Engineer: How does a nanobody grip a site where greasy side chains lie among charged groups and polar backbone, which must be paid for if they are stripped of water? The target is a DUF2147 domain-containing protein from Alphaproteobacteria.

Target sequence: MTASAAATDVFGVWATKDGTGHVEIAPCGQSACGTVIWGEPGSGAPTDEKNPDPALRSRQIIGLRILGNFTRSPSGWVNGRIYDPKSGNTYRSEMAAQANGALHVKGCIAPMLCRTEVWRRVR

Starting nanobody: EVQLVESGGGLVQAGGSLRLSCAASGSISRYVRVGWYRQAPGKQRVVVASIGSFGDINYSNSVKGRFTISRDNAKNTVYLQMNSLKPEDTAVYYCWLRDWDGEDYWGQGTQVTVSS

Modelled complex:
Amino acid sequence: MTASAAATDVFGVWATKDGTGHVEIAPCGQSACGTVIWGEPGSGAPTDEKNPDPALRSRQIIGLRILGNFTRSPSGWVNGRIYDPKSGNTYRSEMAAQANGALHVKGCIAPMLCRTEVWRRVR
Amino acid sequence: EVQLVESGGGLVQAGGSLRLSCAASGSISRYVRVGWYRQAPGKQRVVVASIGSFGDINYSNSVKGRFTISRDNAKNTVYLQMNSLKPEDTAVYYCWLRDWDGEDYWGQGTQVTVSS
Repeated sequence: MTASAAATDVFGVWATKDGTGHVEIAPCGQSACGTVIWGEPGSGAPTDEKNPDPALRSRQIIGLRILGNFTRSPSGWVNGRIYDPKSGNTYRSEMAAQANGALHVKGCIAPMLCRTEVWRRVR
Repeated sequence: EVQLVESGGGLVQAGGSLRLSCAASGSISRYVRVGWYRQAPGKQRVVVASIGSFGDINYSNSVKGRFTISRDNAKNTVYLQMNSLKPEDTAVYYCWLRDWDGEDYWGQGTQVTVSS
């Protein structure tokens, strides 16, 4: 397989772990990028108010790119970034589609300090 | 829960320098962002400087070029070198950590007073 099926399986619209946000993942240059396209009304602030940079706190969360800078690999997409506007934190990220149709989105702050979320395909 | 103790505050004349230290009771490498906030009399607590999990550093515009944040993970200590101090830098300075879940932890604060 010269083009990894797992790499192409990450594209589409995904519901986040708690179901309160939808993220569209699409190609962006040689990387994959994820943009928030929907948030459940009342599930959080509409602006990026937790951002550590005060100059960015007024930007809208819907339309915000939160996944990017990935490198393609045989195991999926690695060495990327994920921004979580609910906490204001950025993590080093990997993502990989699973055989059961789920998306595993891993975030790390150190090599041995990582968490993986399971996102479910919307479309 | 982690305890944070600031030191190095005091009275200094404008143009002078101070170095703040924050000793943490536990490993600061477990936190996604560490830094310093300050609160002037009658004002809200605002960010001064912070270091994120990629080593990315943010400074408020009012301190850029004058203050330098650093950390020593082996000593569980965060530092703030404050140069070219101005009277408007007078505030209580708080050490701050943010965990993975976005929860904030604060020290008791150290007073910095810059006289003209």

Analyst: It has to match both shape and polarity. Nothing here is measured: all structures and effects on binding are model predictions. Numbering runs sequentially along each chain, not by an antibody scheme.

Engineer: Start with F54V in the binder's CDR2. The phenylalanine lies against the target's R81, T90, Y91 and R92.

Analyst: The mutant ranks higher and is carried forward. Valine keeps T90 and Y91, while binder S53 gains hydrogen bonds to target N89 and binder W100 loses its backbone bond to Y91. A smaller nonpolar group may let CDR2 settle more comfortably against this strand.

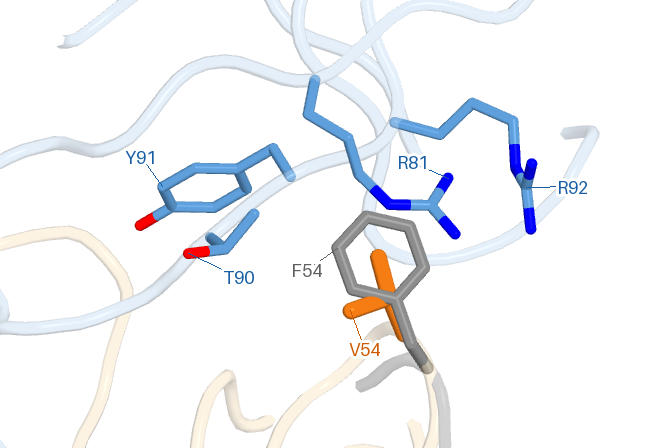
F54V beside target R81, T90, Y91 and R92, with the old side chain gray, the new one orange and target residues blue. Each close-up shows one of several predicted models, with close polar atoms joined by dashes; the text goes by what most predictions agree on, which may be fewer bonds.

Engineer: Next is R33Q in CDR1, where the arginine rests against target P52 and N89.

Analyst: This is predicted to improve binding, so it joins V54. Glutamine hydrogen-bonds to the target's N89 and G88 backbone. Binder D99 and W100 regain backbone bonds to N89 and Y91 respectively, although S53 gives up its bonds to N89. A shorter, neutral amide seems to suit these polar partners better.

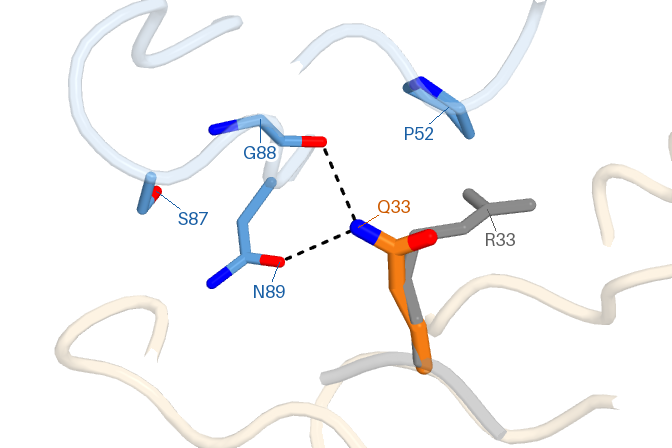
R33Q with target P52, S87, G88 and N89.

Engineer: What about W100M in CDR3? Besides that backbone bond, the tryptophan covers target Y91, G107, C108, I109, C114 and R115.

Analyst: The calculation favors it, and the best design so far now carries V54, Q33 and M100. Methionine touches only Y91, I109 and R115, but keeps the backbone bond to Y91 and adds another to R115. Its flexible chain probably fills the hydrophobic patch while letting the backbone lie closer.

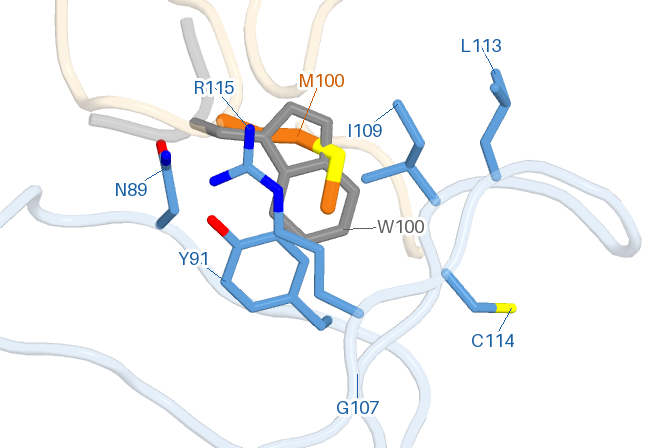
W100M with target Y91, I109, R115 and nearby residues.

Engineer: Then M100Q, replacing the methionine that sits against target Y91, I109 and R115?

Analyst: It ranks far lower, and M100 stays. The model cannot place this mutant reliably, so there are no new contacts to read. Glutamine is similar in length, but its amide would presumably be costly to bury where methionine and tryptophan offer nonpolar surface.

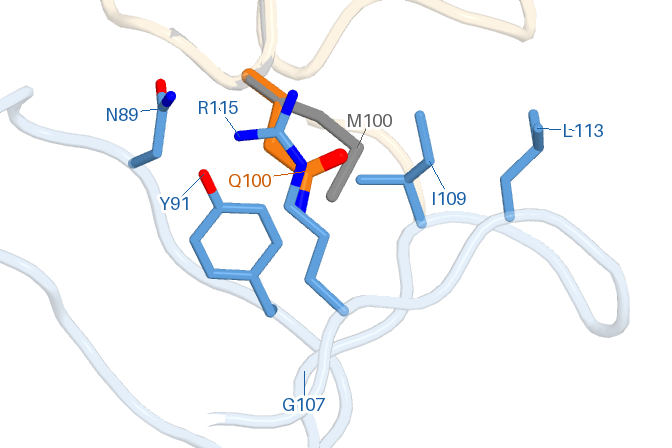
M100Q laid onto the earlier design's pose, near target Y91, I109 and R115.

Engineer: In CDR1, binder R30 leans on target L113. How does R30I fare?

Analyst: It is predicted to weaken binding greatly, so R30 is kept. Isoleucine still reaches L113, but the backbone bonds from binder D99 to N89 and from M100 to R115 disappear. The local contact doesn't explain this; the arginine may support CDR3's position indirectly.

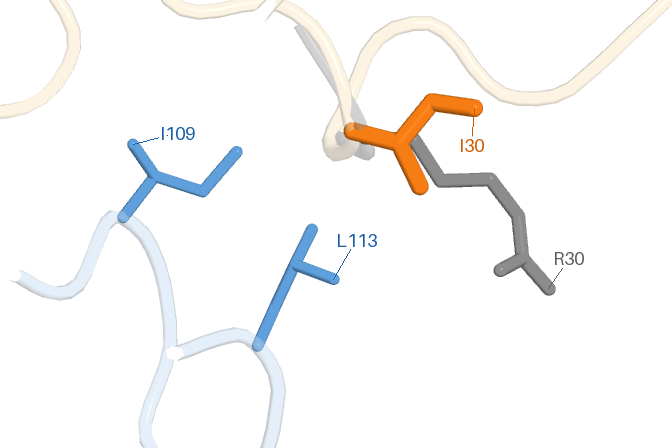
R30I with target I109 and L113.

Engineer: Consider M100I, again changing the binder's contact with target Y91, I109 and R115.

Analyst: The calculation strongly disfavors it, leaving methionine in place. No dependable binding arrangement emerges. Hydrophobicity alone is evidently insufficient: isoleucine branches right beside the backbone, unlike methionine or tryptophan, and may crowd the main-chain hydrogen bonds or lack the reach.

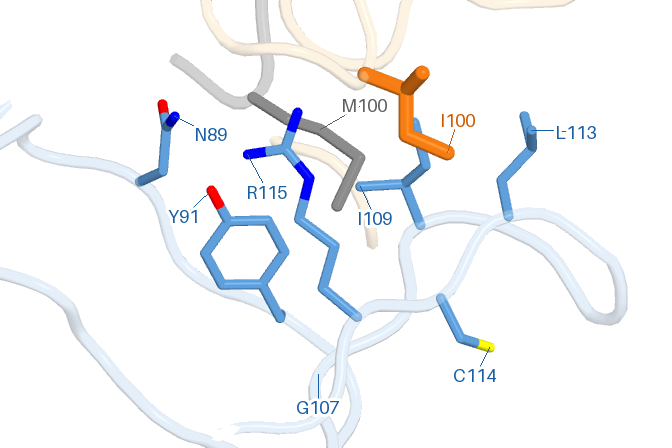
M100I laid onto the earlier design's pose, near target Y91, I109 and R115.

Engineer: Binder S53 now hydrogen-bonds to the backbone of target T90 and touches I109. What does S53Q do?

Analyst: That mutant ranks much lower, and serine remains. Glutamine keeps the I109 contact but loses the bond to T90. It is probably too long to put its polar group where the small hydroxyl sits.

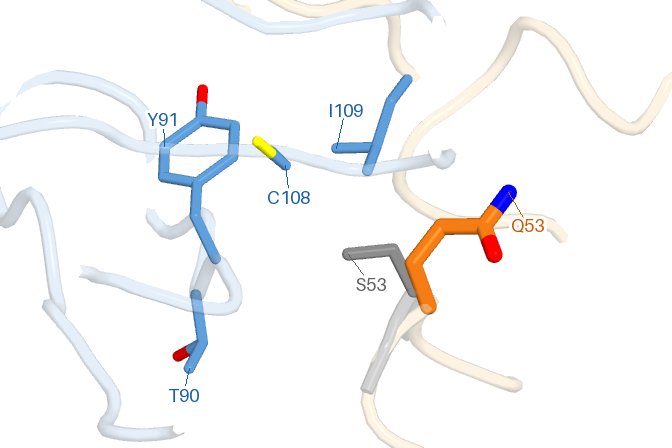
S53Q with target T90, Y91, C108 and I109.

Engineer: And G102M in CDR3? The glycine only grazes target S87 and N89.

Analyst: It is predicted to impair binding severely and is dropped. The complex becomes too uncertain to describe. Glycine may be there because space is tight, or because the loop needs backbone angles that other residues adopt poorly.

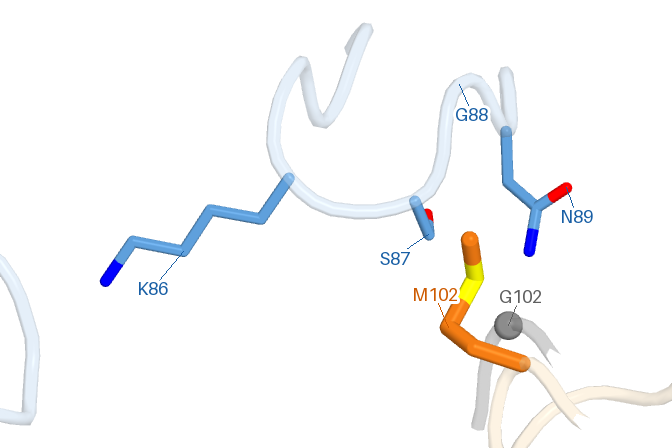
G102M laid onto the earlier design's pose, near target K86, S87, G88 and N89.

Engineer: Take V54Q. In the best design so far, the valine meets target R81, T90 and Y91.

Analyst: Glutamine is heavily disfavored by the calculation, so valine stays. This mutant has no trustworthy placement on the target. Both valine and phenylalanine give a defined complex, which suggests that the spot prefers a nonpolar group despite the nearby arginine.

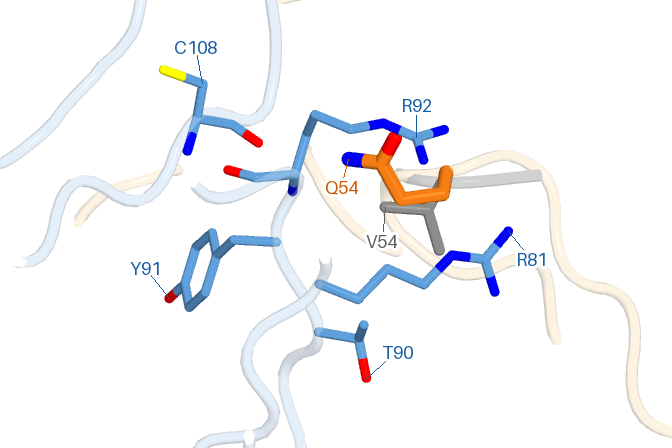
V54Q laid onto the earlier design's pose, near target R81, T90, Y91 and R92.

Engineer: V32L lengthens a CDR1 side chain that nestles against target N89, Y91 and I109. What happens?

Analyst: The ranking falls a long way, and V32 is retained. The model fails to settle on a complex. Since both residues are hydrophobic, shape is the likely issue: leucine's extra carbon and different branching may not fit.

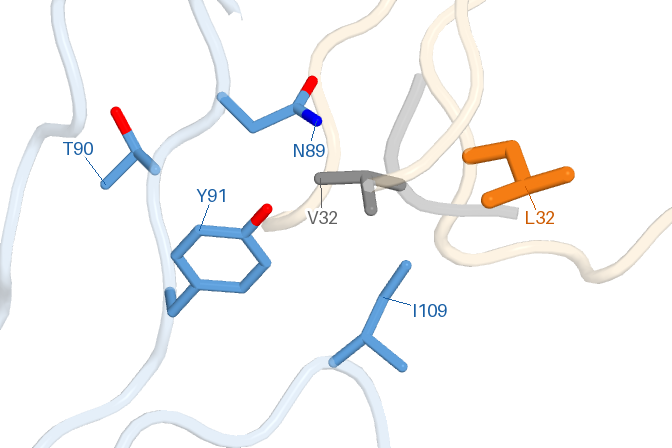
V32L with target N89, T90, Y91 and I109.

Engineer: Now S53R, at the serine that bonds to the target's T90 backbone and touches I109.

Analyst: Binding is predicted to weaken sharply, and the substitution is discarded. The nanobody docks differently, with the arginine bonding to the backbone of target K50, touching P52 and approaching the like-charged R57. As with glutamine, a long side chain seems unable to stand in for serine, and repulsion may further penalize the new arrangement.

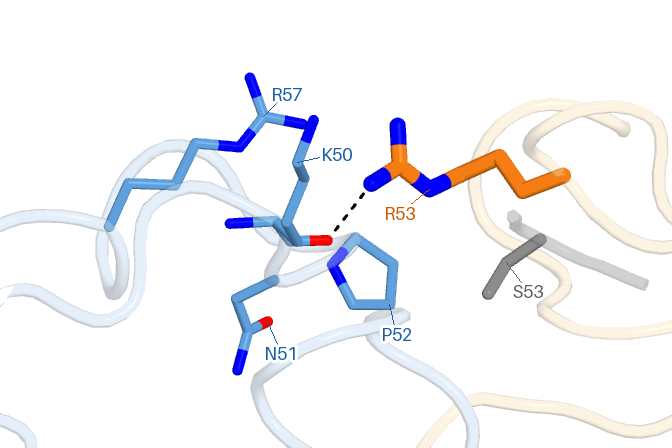
S53R near target K50, N51, P52 and R57, with the old binder laid onto the new pose.

Engineer: Binder D99 in CDR3 bonds to target N89 through its backbone. What comes of D99A?

Analyst: It ranks far below the best design so far, which keeps its aspartate. No credible docking is found. Alanine has the same backbone groups, so the contacts don't account for this; the carboxylate might help hold the loop in shape.

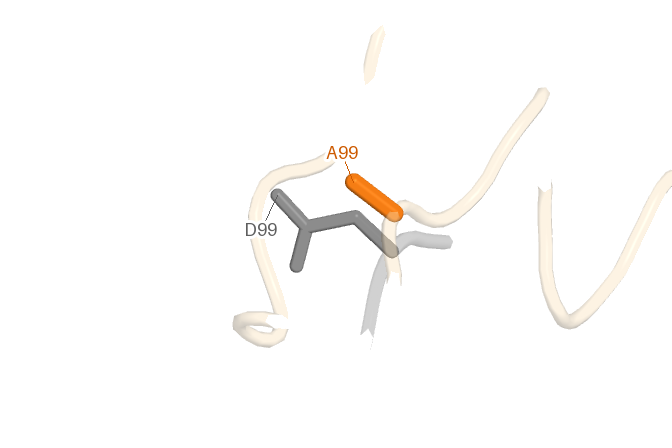
D99A, with no target residue close enough to be drawn.

Engineer: What about V54F, now with Q33 and M100 present? The valine contacts target R81, T90 and Y91.

Analyst: The mutant ranks lower, though by less than the glutamine version, and V54 stays. Phenylalanine keeps those contacts and adds R92. This agrees with the earlier comparison: touching more of the target need not help, perhaps because the ring is too bulky here.

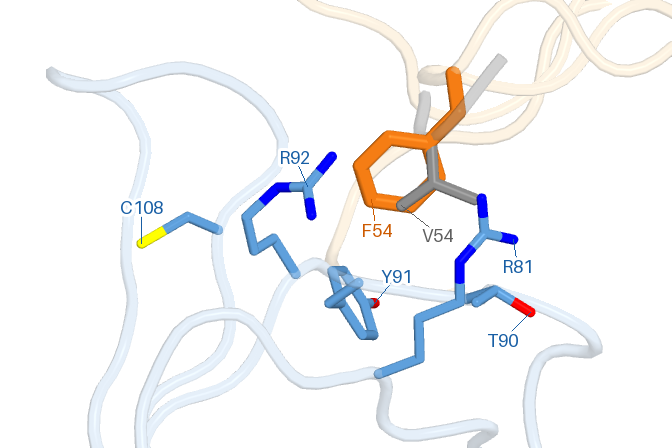
V54F with target R81, T90, Y91, R92 and C108.

Engineer: Y31L changes a CDR1 tyrosine that just brushes target I109. How does it rank?

Analyst: Far lower, so tyrosine is kept. Leucine makes no consistent target contact, and the nanobody shifts. Binder R30 loses L113, V32 loses Y91, and N58 loses P52. The ring may brace the loops, positioning neighbors that do the touching.

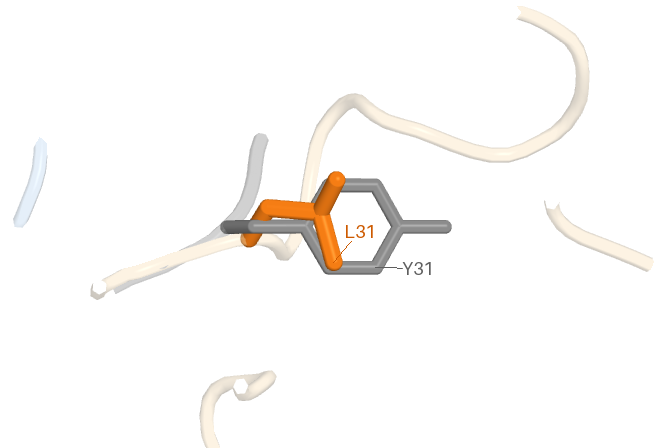
Y31L, with no target residue close enough to be drawn.

Engineer: And G102A, adding a methyl where the binder's glycine skims target S87 and N89?

Analyst: A large loss of binding is predicted, and glycine stays. Alanine presses against S87, while binder M100 loses its backbone bond to R115. Together with the methionine result, this suggests that even a small side chain displaces CDR3.

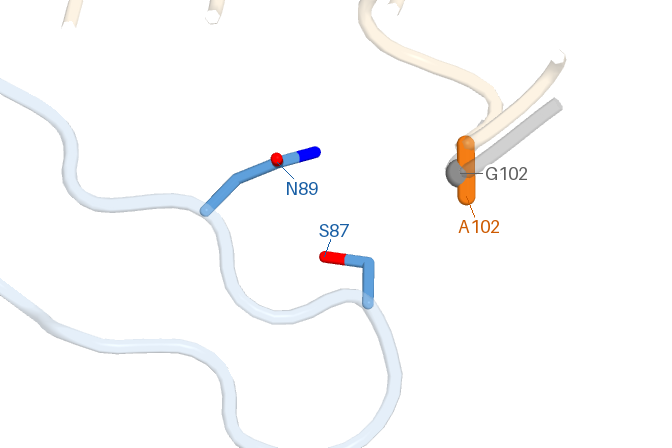
G102A with target S87 and N89.

Engineer: In CDR3, binder R98 hydrogen-bonds to the backbone of target S87. What is the verdict on R98T?

Analyst: It is strongly disfavored, and arginine is retained. The model gives no reliable complex. Threonine is probably too short to reach that backbone, although losing the charge could also unsettle the loop.

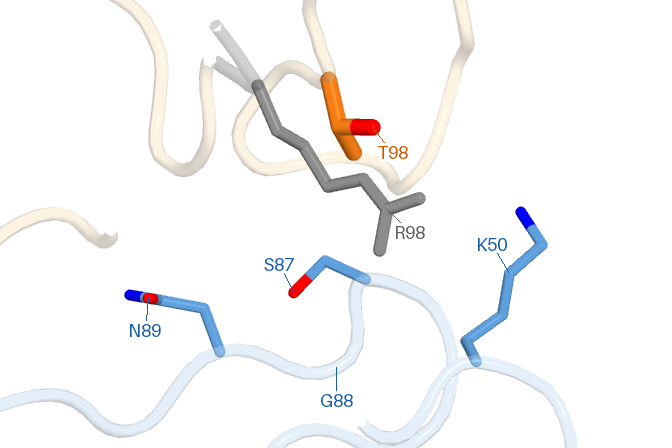
R98T with target K50, S87, G88 and N89.

Engineer: Which design comes out best overall?

Analyst: The one carrying R33Q, F54V and W100M. It ranks far higher than the start, and its interface is predicted with confidence.

Final nanobody: EVQLVESGGGLVQAGGSLRLSCAASGSISRYVQVGWYRQAPGKQRVVVASIGSVGDINYSNSVKGRFTISRDNAKNTVYLQMNSLKPEDTAVYYCWLRDMDGEDYWGQGTQVTVSS

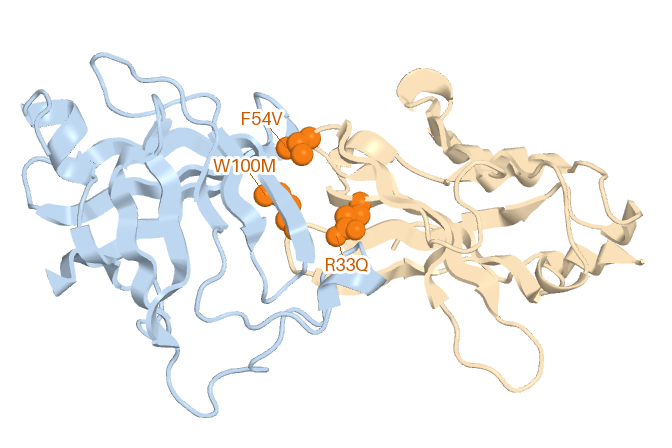
The whole final complex, with the target pale blue, the binder pale orange and the side chains that differ from the start as orange spheres.

Engineer: So what does this target want from a binder?

Analyst: The predictions favor hydrogen bonds along the target's S87 to Y91 stretch, combined with closely fitted nonpolar contact at Y91 and I109. On the binder, that means a neutral amide at 33, a small hydroxyl at 53, a long donor such as arginine at 98, and backbone bonds from D99 and M100. Flexible, unbranched methionine suits 100, and compact valine suits 32 and 54. Binder D101 forms a salt bridge with target R115, while V47 and N58 meet the target's P52 to P54 segment, though none of these three is tested by substitution.

The predictions also favor keeping R30, Y31, D99 and G102, which seem to matter beyond their direct contacts. They count against polar amides at 54 and 100, branching beside the backbone at 100, extra bulk at 32, 53 and 54, and even a methyl at 102.